# An antibody Fv against a helix-turn-helix regulator

The surface we are looking at combines a run of basic residues, a loop with exposed leucines and a hydrophobic patch bordered by glutamate. It belongs to a helix-turn-helix transcriptional regulator from Bacillaceae, and the binder covering it was an antibody Fv. Every structure and binding effect here was inferred by computation, and none was observed experimentally.

The target sequence: MSYQKRDNLLKARKKRLLSQEEVASAIGIKRVFYNRIENGKSDPQLTIVKKLAVFFEESMDELFS

The starting antibody: VH: QVQLVQSGAEVKKPGSSVKVSCKASGGTSAYSITSWVRQAPGQGLEWMGWINPKFGTTNYAQKFQGRVIITADESSNTAYMELNSLKSEDTAVYYCAKWELRLVYVGGTYKATLSDIWGQGTMVTVSS VL: DIVLTQTPLSLPVSLGDQASISCRSSQSLVSDDGINGLHWYLQKPGQSPKLLIYKGSYRESGVPDRFSGSGSGTDFTLKISRVEAEDLGVYFCSQTVEGGRETFGAGTKLELK

Backbone model:
């Protein structure tokens, strides 16, 4: 089994000049956990997916497709 | 244009508490935090903590952990900083500051812009 | 906590001079994927601080080209190519690396000789 990075999540963060730490702290999770979500090594609960969609002002489908 | 208006100056006795308000007009963004920074007379800037009102997340400087409480009321666009067990060393100007990040569409692409707005400061004097 | 050390603490200049202010960090301020967490502020006499440079080298809107930020890792510099009267005041570096927890340098007072 291979892990696939979530490129749209990465792009949303980087175009805003935000570190993983800045995103994680804003939505109340650990940076290590955010890193695993972004790299496709962890599947977040829906509540976290919704917070990221609110934070980035992009749809859940857009960010996680 | 975003403005931050803080509550007025206060004179306090040692051992008491102070609660400073910071009301923001306008401004919405995906990354928006309100920070509290103080400056003792003739001294530098000292960060106390921040709140992200959208998610209710907070972070406090270790020096103030246990003495400071930062809250926000999203409906009134107002943040609060309460500092307990005041000492004479807490005499300072207390600032709120808001960091907002926006994507602006320019020339066929999105460009990140950061804006930084500070309140006017609130003088808190702690004396017997 | 991350400690920021500014030098010099006082920088006397004549108008038109080039000025250079250093900020050294106890730890790297650049994330694994290149996001710089170092910022520069100016506080003019009797005023609130105002952001000049964010994320290492980006100028905030309305900040003149004569201001530039550079550096990487632990050593950072703010340069003013030609000092004007409106540039006088205290310059602070700051960092927001650890979960947005901020620390400030002690400040550098830019003042006339």
């Amino acid at each position: 089994m291979s892990y696939q990075k979530r490129d749209n999540l990465l792009k949303a963060r980087k175009k805003r000049l935000l570190s993983q730490e800045e995103v994680a702290s804003a939505i109340g999770i650990k940076r290590v956990f955010y890193n695993r979500i972004e790299n496709g090594k962890s599947d977040p609960q829906l509540t976290i997916v919704k917070k990221l969609a609110v934070f980035f002002e992009e749809s859940m489908d857009e960010l996680f497709s | 244009q975003v403005q931050l208006v803080q509550s007025g100056a206060e004179v306090k006795k040692p051992g008491s508490s102070v609660k400073v308000s910071c009301k923001a007009s306008g401004g919405t963004s995906a990354y928006s935090i309100t920070s509290w920074v103080r400056q003792a007379p003739g001294q530098g800037l000292e960060w106390m903590g921040w709140i992200n009102p959208k998610f209710g997340t907070t972070n406090y400087a270790q020096k103030f952990q246990g003495r400071v409480i930062i809250t926000a009321d999203e409906s009134s666009n107002t943040a609060y900083m309460e500092l307990n067990s005041l000492k004479s060393e807490d005499t300072a100007v207390y600032y709120c500051a808001k960091w907002e990040l926006r994507l602006v569409y320019v020339g066929g692409t999105y460009k990140a812009t950061l804006s930084d707005i500070w309140g006017q400061g609130t003088m808190v004097t702690v004396s017997s | 906590d991350i400690v920021l050390t500014q030098t010099p603490l006082s920088l006397p200049v004549s108008l038109g001079d080039q000025a250079s202010i250093s900020c050294r960090s106890s730890q790297s301020l650049v994330s694994d994927d290149g996001i710089n967490g170092l910022h520069w502020y100016l506080q003019k006499p009797g005023q609130s601080p105002k952001l000049l440079i964010y994320k290492g080298s980006y100028r905030e809107s309305g900040v003149p080209d004569r201001f530039s930020g550079s550096g990487s890792g632990t050593d950072f510099t703010l340069k003013i190519s030609r000092v004007e009267a409106e540039d006088l005041g205290v310059y602070f570096c700051s960092q927001t690396v650890e979960g947005g927890r901020e620390t400030f340098g002690a400040g550098t007072k830019l003042e006339l000789k």

Numbering runs sequentially along each chain, without an antibody numbering scheme. At the start, heavy-chain CDR-H1 and CDR-H2 lay over the target's patch around Ile27, Val54 and Phe55. CDR-H3 and the light chain met the target between Arg13 and Glu22.

Each mutant was compared with the parent, meaning the best design so far, and replaced it only if predicted to bind better.

## The heavy-chain loops

We begin with heavy-chain Ala30Gly and Ala112Pro, which were likely, relative to the parent, beneficial for binding. In CDR-H1, Ala30 had rested against target Phe55 and Glu57, whereas glycine made a backbone hydrogen bond to Glu57. In CDR-H3, proline kept alanine's contacts with target Arg16 and Leu17. Glycine may have let one loop turn toward its partner while proline stiffened the other, though their shares cannot be separated. Both were carried forward.

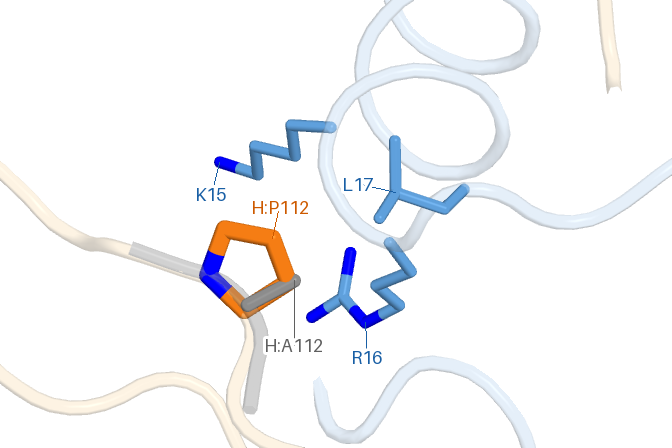
Heavy-chain Ala112Pro beside target Lys15, Arg16 and Leu17, with the old side chain gray, the new one orange and the target's residues blue. Only one of the repeated predictions is pictured each time, with dashes for its possible hydrogen bonds; the text counts only contacts that most of the models share.

Next came heavy-chain Tyr31Ile, Asn52Phe, Phe55Leu and Ser115Glu, and the result was a predicted tighter binder. Asn52 had only grazed target Ala26, but phenylalanine lay against target Phe55. Heavy-chain Leu55 gave up that residue and Ala26 while keeping target Ile27, Lys51 and Val54. Ile31 kept target Phe55 but lost Leu18 and Ala26, and heavy-chain Trp50 picked up Ala26. Position 115 made no lasting contact either way. Plausibly, two smaller side chains and a relocated ring fitted the hydrophobic patch better. This mutant became the parent.

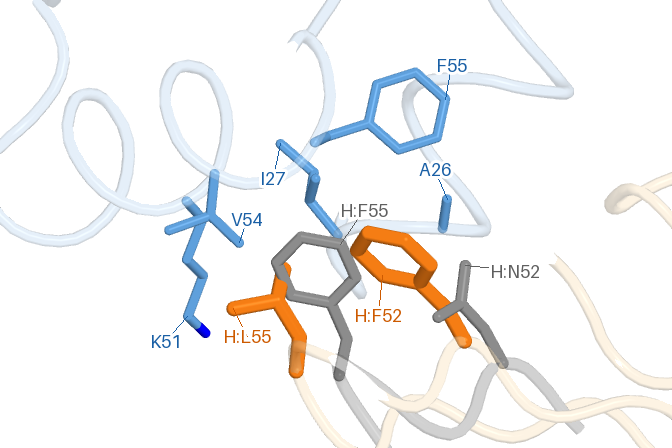
Heavy-chain Phe55Leu and Asn52Phe with target Ala26, Ile27, Lys51, Val54 and Phe55.

Under heavy-chain Gly30Leu and Leu103Asn, the predicted affinity moved downward. Leu30 lost the backbone bond to target Glu57, and neighboring Ile31 left target Phe55. In CDR-H3, Leu103 had lain along target Lys15 and Arg16, but asparagine reached only Lys15. The long stems of lysine and arginine offer nonpolar surface, which a short amide probably covered less well.

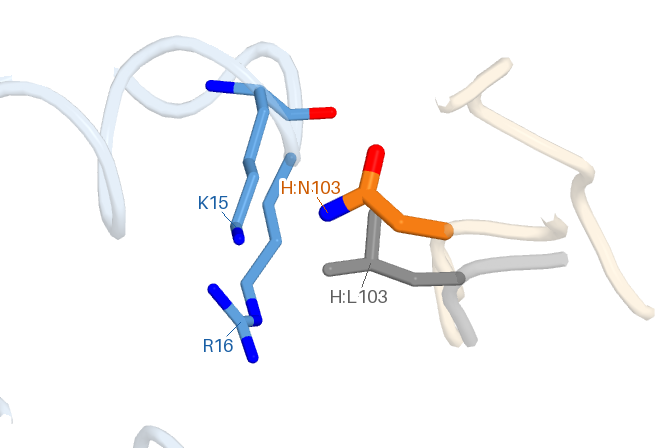
Heavy-chain Leu103Asn beside target Lys15 and Arg16.

## CDR-L3 and its heavy-chain neighbors

Under light-chain Val97Leu and Gly100Phe, the modelled interface became neither stronger nor weaker. Position 97 merely brushed target Glu21 before and after. Gly100 had skimmed target Glu21 and Ser25, while phenylalanine settled against Glu22. Light-chain Asp33 gained a hydrogen bond to the target's Gln20 backbone, but it and Ile35 stopped packing against Lys14. Gains and losses may have cancelled, and the parent stayed.

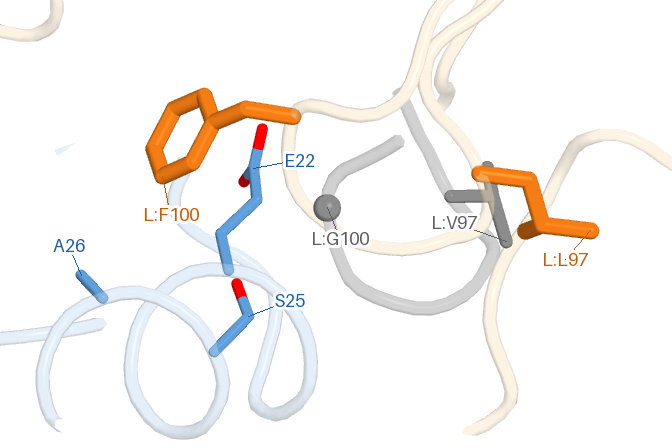
Light-chain Gly100Phe and Val97Leu near target Glu22, Ser25 and Ala26.

For binding, heavy-chain Ser29Ala, Phe52Tyr and Leu103Phe with light-chain Thr96Asn were predicted to be detrimental. Locally, little changed. Position 29 remained out of contact, Tyr52 kept target Phe55 and added Ala26, Phe103 kept Lys15 and Arg16, and Asn96 preserved the hydrogen bond to Glu22. The losses lay elsewhere in the heavy chain: Gly30 from target Glu57, Trp50 from Ala26 and Leu101 from Leu18. Perhaps the bulkier side chains shifted the loops.

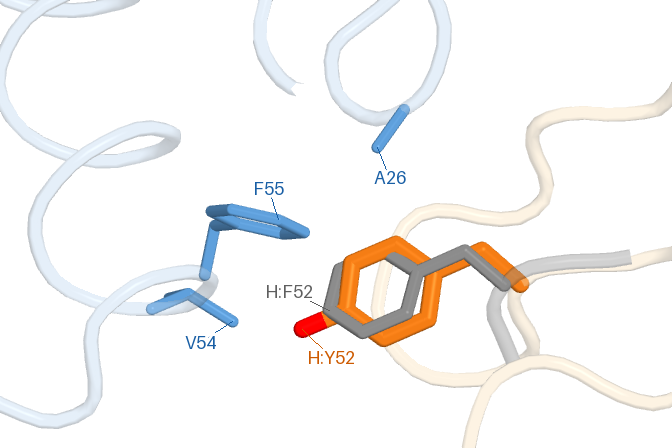
Heavy-chain Phe52Tyr with target Ala26, Val54 and Phe55.

## The leucine loop and the hydrophobic patch

Heavy-chain Leu103Trp with light-chain Ile35Asp was likely very detrimental to binding. Ile35, in CDR-L1, had nestled against target Lys14, Leu17, Leu18 and Ser19, and aspartate held none of them. A carboxylate is costly to strip of water and is a poor partner for leucines. Tryptophan kept target Lys15 but lost Arg16, and heavy-chain Gly30, Leu101 and Pro112 also shed contacts, so the damage was widespread.

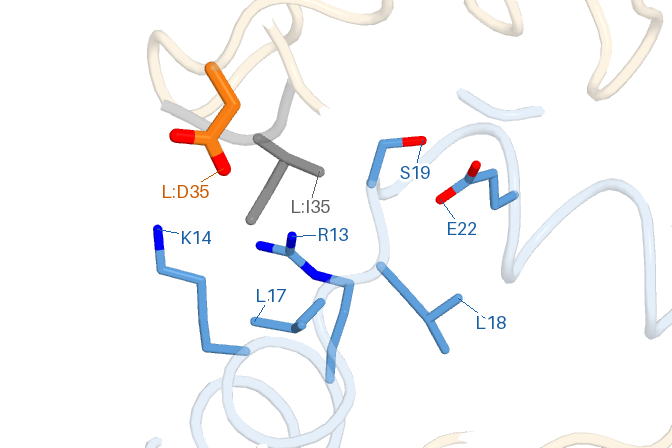
Light-chain Ile35Asp beside target Lys14, Leu17, Leu18 and Ser19.

With heavy-chain Ile31Leu and Phe52Ser, we got a much looser binder in the prediction. Leu31 still touched target Phe55, but serine lost the contact that the ring at position 52 had made there. Heavy-chain Leu55 now reached that target residue, while Trp50 left target Ala26 and Pro112 left Arg16. Removing the ring seems the likelier cause, although it was not tested alone.

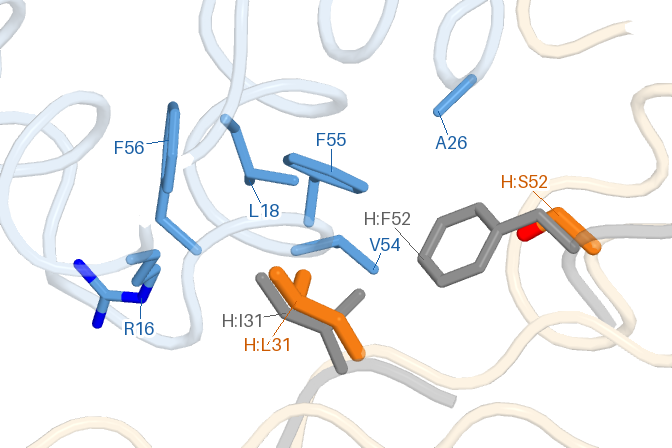
Heavy-chain Ile31Leu and Phe52Ser near target Ala26, Val54 and Phe55.

Under heavy-chain Gly30Leu and light-chain Ile35Glu, the computed affinity fell sharply. Leucine again forfeited the backbone bond to target Glu57. Glutamate, though longer than aspartate, likewise found no stable hold on the target's leucine loop, and the heavy chain lost contacts with target Arg16, Leu18 and Ala26. New hydrogen bonds from light-chain Asp32 to the target's Gln20 and Glu21 backbone evidently did not compensate.

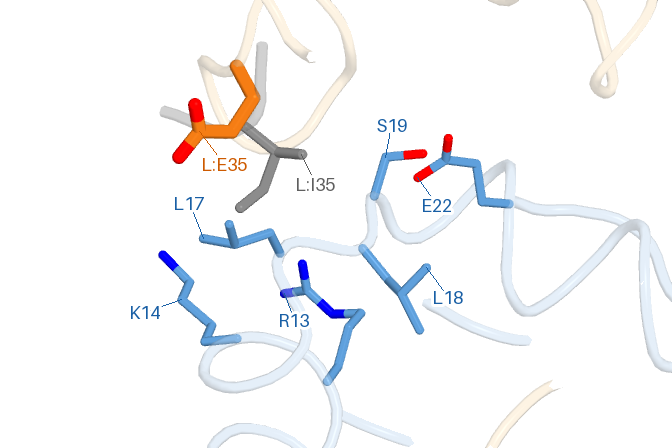
Light-chain Ile35Glu beside target Lys14, Leu17, Leu18 and Ser19.

Under heavy-chain Leu55Lys and Leu103Ile with light-chain Ile35Leu and Lys55Asn, the predicted interface became far weaker. The antibody could not be placed reliably, so we can reason only from the old contacts. Light-chain Lys55 had formed a salt bridge with target Glu22 and a hydrogen bond to the Leu17 backbone, and asparagine is shorter and uncharged. The new heavy-chain lysine would bring charge to the hydrophobic patch, near target Lys51. Either could have outweighed the conservative swaps at positions 103 and 35.

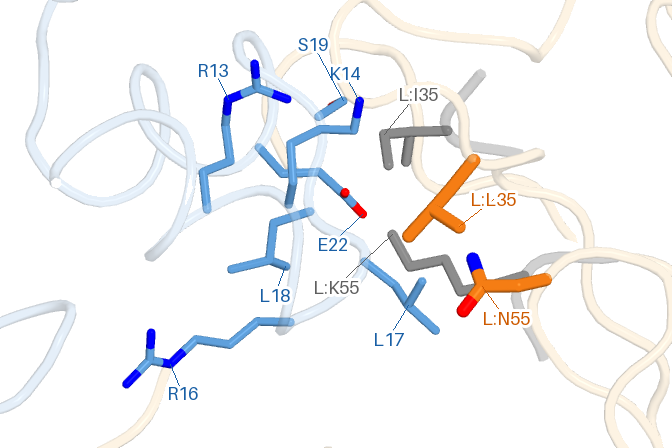
Light-chain Ile35Leu and Lys55Asn, laid onto the parent's pose, near target Leu17, Leu18 and Glu22.

## Polar contacts around the rim

For binding, heavy-chain Lys54Asp with light-chain Tyr58Lys was computed to be detrimental. Lys54, in CDR-H2, had leaned on target Val54 and formed a salt bridge with Glu57. Aspartate lost both and set a negative charge near that glutamate. Lys58, in CDR-L2, still touched target Leu17 as tyrosine had, so the charge reversal is the more natural explanation.

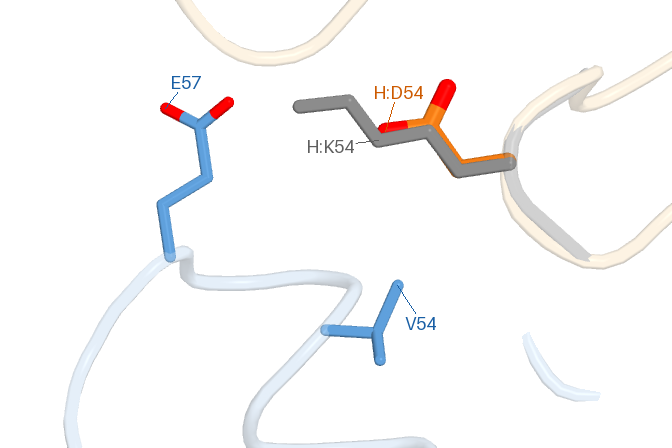
Heavy-chain Lys54Asp with target Val54 and Glu57.

Heavy-chain Thr57Val and Leu103Ile with light-chain Asp33Gly and Tyr58Gln were likely highly detrimental to binding. No trustworthy arrangement of the complex emerged. In the parent, Thr57 hydrogen-bonded to the target's Ala26 backbone, and valine has a similar shape but no hydroxyl. Asp33 formed a salt bridge with target Arg13, which glycine cannot do. Packing on target Lys15, Arg16 and Leu17 may also have suffered from the other substitutions.

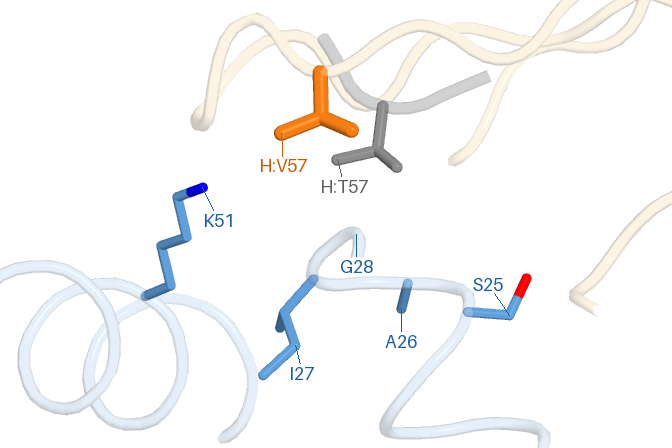
Heavy-chain Thr57Val near target Ser25, Ala26 and Ile27.

When heavy-chain Gly30Phe was paired with light-chain Gly100Thr, the binder was predicted to be looser. The ring touched target Glu57, but the backbone hydrogen bond disappeared, as it had with leucine. Thr100 lost glycine's faint contacts with target Glu21 and Ser25. Heavy-chain Leu101 also left target Leu18 and Pro112 left Arg16, suggesting that bulk at position 30 may disturb CDR-H3.

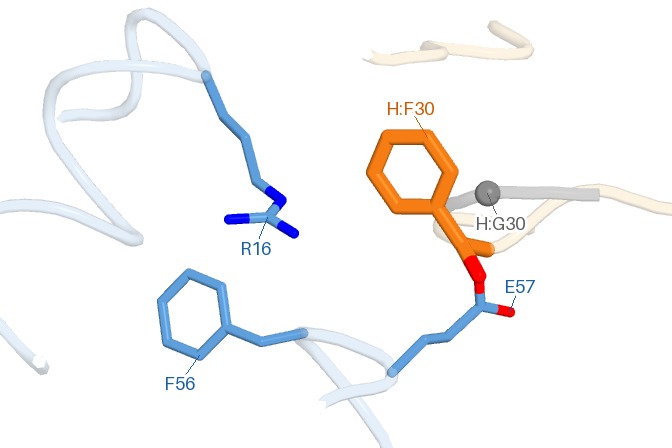
Heavy-chain Gly30Phe near target Arg16, Phe56 and Glu57.

## The target's basic stretch and adjoining loop

Under light-chain Ile35Leu and Gly100Phe, the predicted affinity hardly moved. Leucine gave up target Lys14 and Ser19 but, unlike the acidic replacements, held Leu17 and Leu18. Phe100 again met target Glu22, and smaller contacts were traded around the light chain. Nonpolar character at position 35 apparently mattered more than exact shape. The parent was retained.

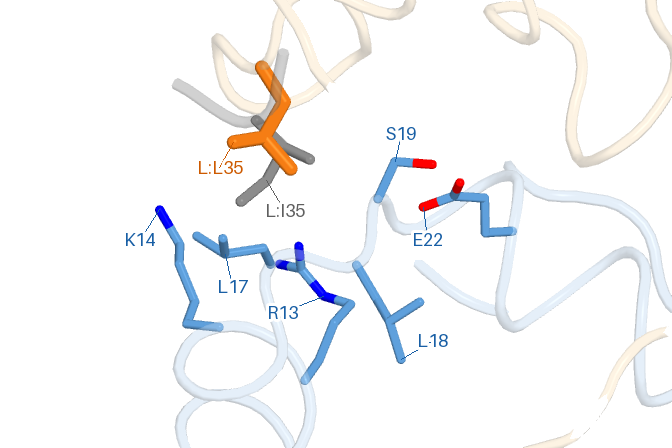
Light-chain Ile35Leu beside target Lys14, Leu17, Leu18 and Ser19.

Under heavy-chain Gly30Arg, Leu101Ile and Pro112Asp with light-chain Tyr58Ser, the modelled interface became much weaker. Arg30 touched target Glu57 without the backbone bond and brought positive charge near Arg16. CDR-H3 largely let go: Ile101 lost target Arg16 and Leu18, Asp112 only skimmed Lys15 and Arg16, and Leu103 lost both. Ser58 scarcely reached target Leu17. Offering an acid to this basic stretch did not appear to replace close packing.

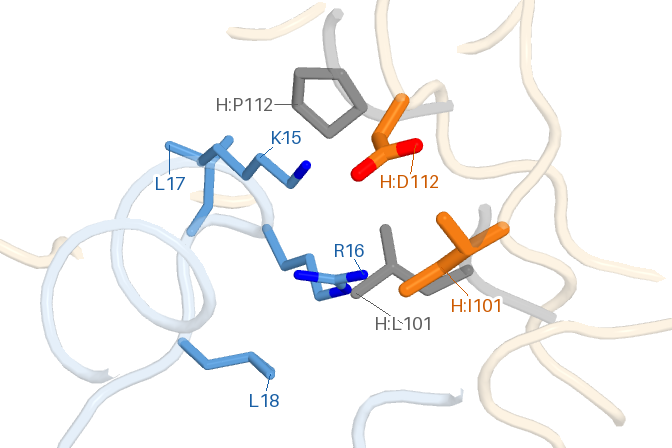
Heavy-chain Pro112Asp and Leu101Ile with target Lys15, Arg16, Leu17 and Leu18.

For binding, heavy-chain Phe52Glu with light-chain Asp33Tyr was predicted to be strongly detrimental. Glu52 still touched target Phe55, but put a charge where a ring had suited the nonpolar surface. Tyr33 lay against target Leu10 and Lys14 and removed a negative charge near Glu38, yet lost the Arg13 salt bridge and the backbone bond to Lys14. Light-chain Asp32 took over the bridge to Arg13, which may point toward position 52 as the greater cost.

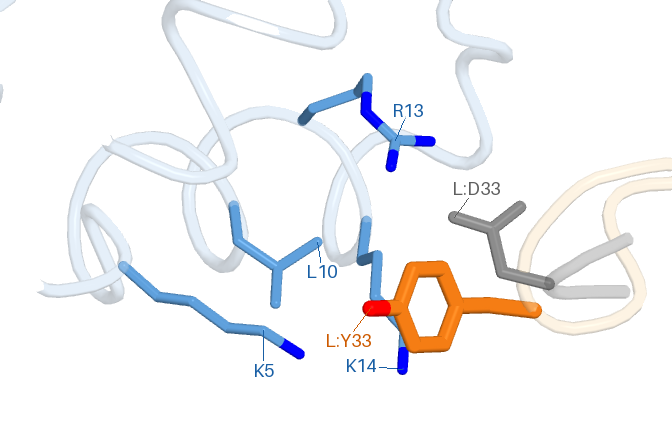
Light-chain Asp33Tyr with target Leu10, Arg13 and Lys14.

## The whole interface

The best design overall was the second mutant, carrying heavy-chain Ala30Gly, Tyr31Ile, Asn52Phe, Phe55Leu, Ala112Pro and Ser115Glu. It was predicted to bind far better than the starting antibody, with a confidently modelled interface.

Its sequence: VH: QVQLVQSGAEVKKPGSSVKVSCKASGGTSGISITSWVRQAPGQGLEWMGWIFPKLGTTNYAQKFQGRVIITADESSNTAYMELNSLKSEDTAVYYCAKWELRLVYVGGTYKPTLEDIWGQGTMVTVSS VL: DIVLTQTPLSLPVSLGDQASISCRSSQSLVSDDGINGLHWYLQKPGQSPKLLIYKGSYRESGVPDRFSGSGSGTDFTLKISRVEAEDLGVYFCSQTVEGGRETFGAGTKLELK

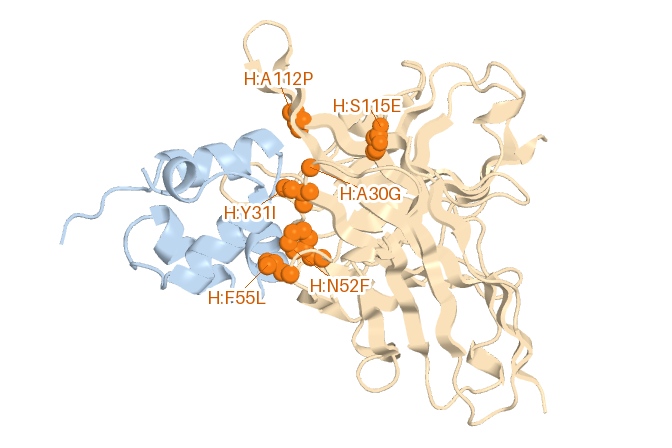
The final complex, with the target pale blue, the binder pale orange and side chains that differ from the start as orange spheres.

So what does this target want? Every mutant combined substitutions, so preferences at single positions remain inferences. Over the target's Ile27, Val54 and Phe55 patch, the predictions favor nonpolar heavy-chain residues: Ile31, Phe52 and Leu55. Along target Lys15 to Leu18, they favor close packing from heavy-chain Leu101, Leu103 and Pro112, with light-chain Tyr58 and either isoleucine or leucine at light-chain 35.

Around these surfaces, they favor specific polar partners: heavy-chain Gly30 and Lys54 for target Glu57, heavy-chain Thr57 for the Ala26 backbone, light-chain Asp33 for Arg13, and light-chain Lys55 for Glu22. They argue against bulk at heavy-chain 30, small or charged residues at heavy-chain 52, an acid facing target Glu57, and an acid at light-chain 35, where the target presents its leucines.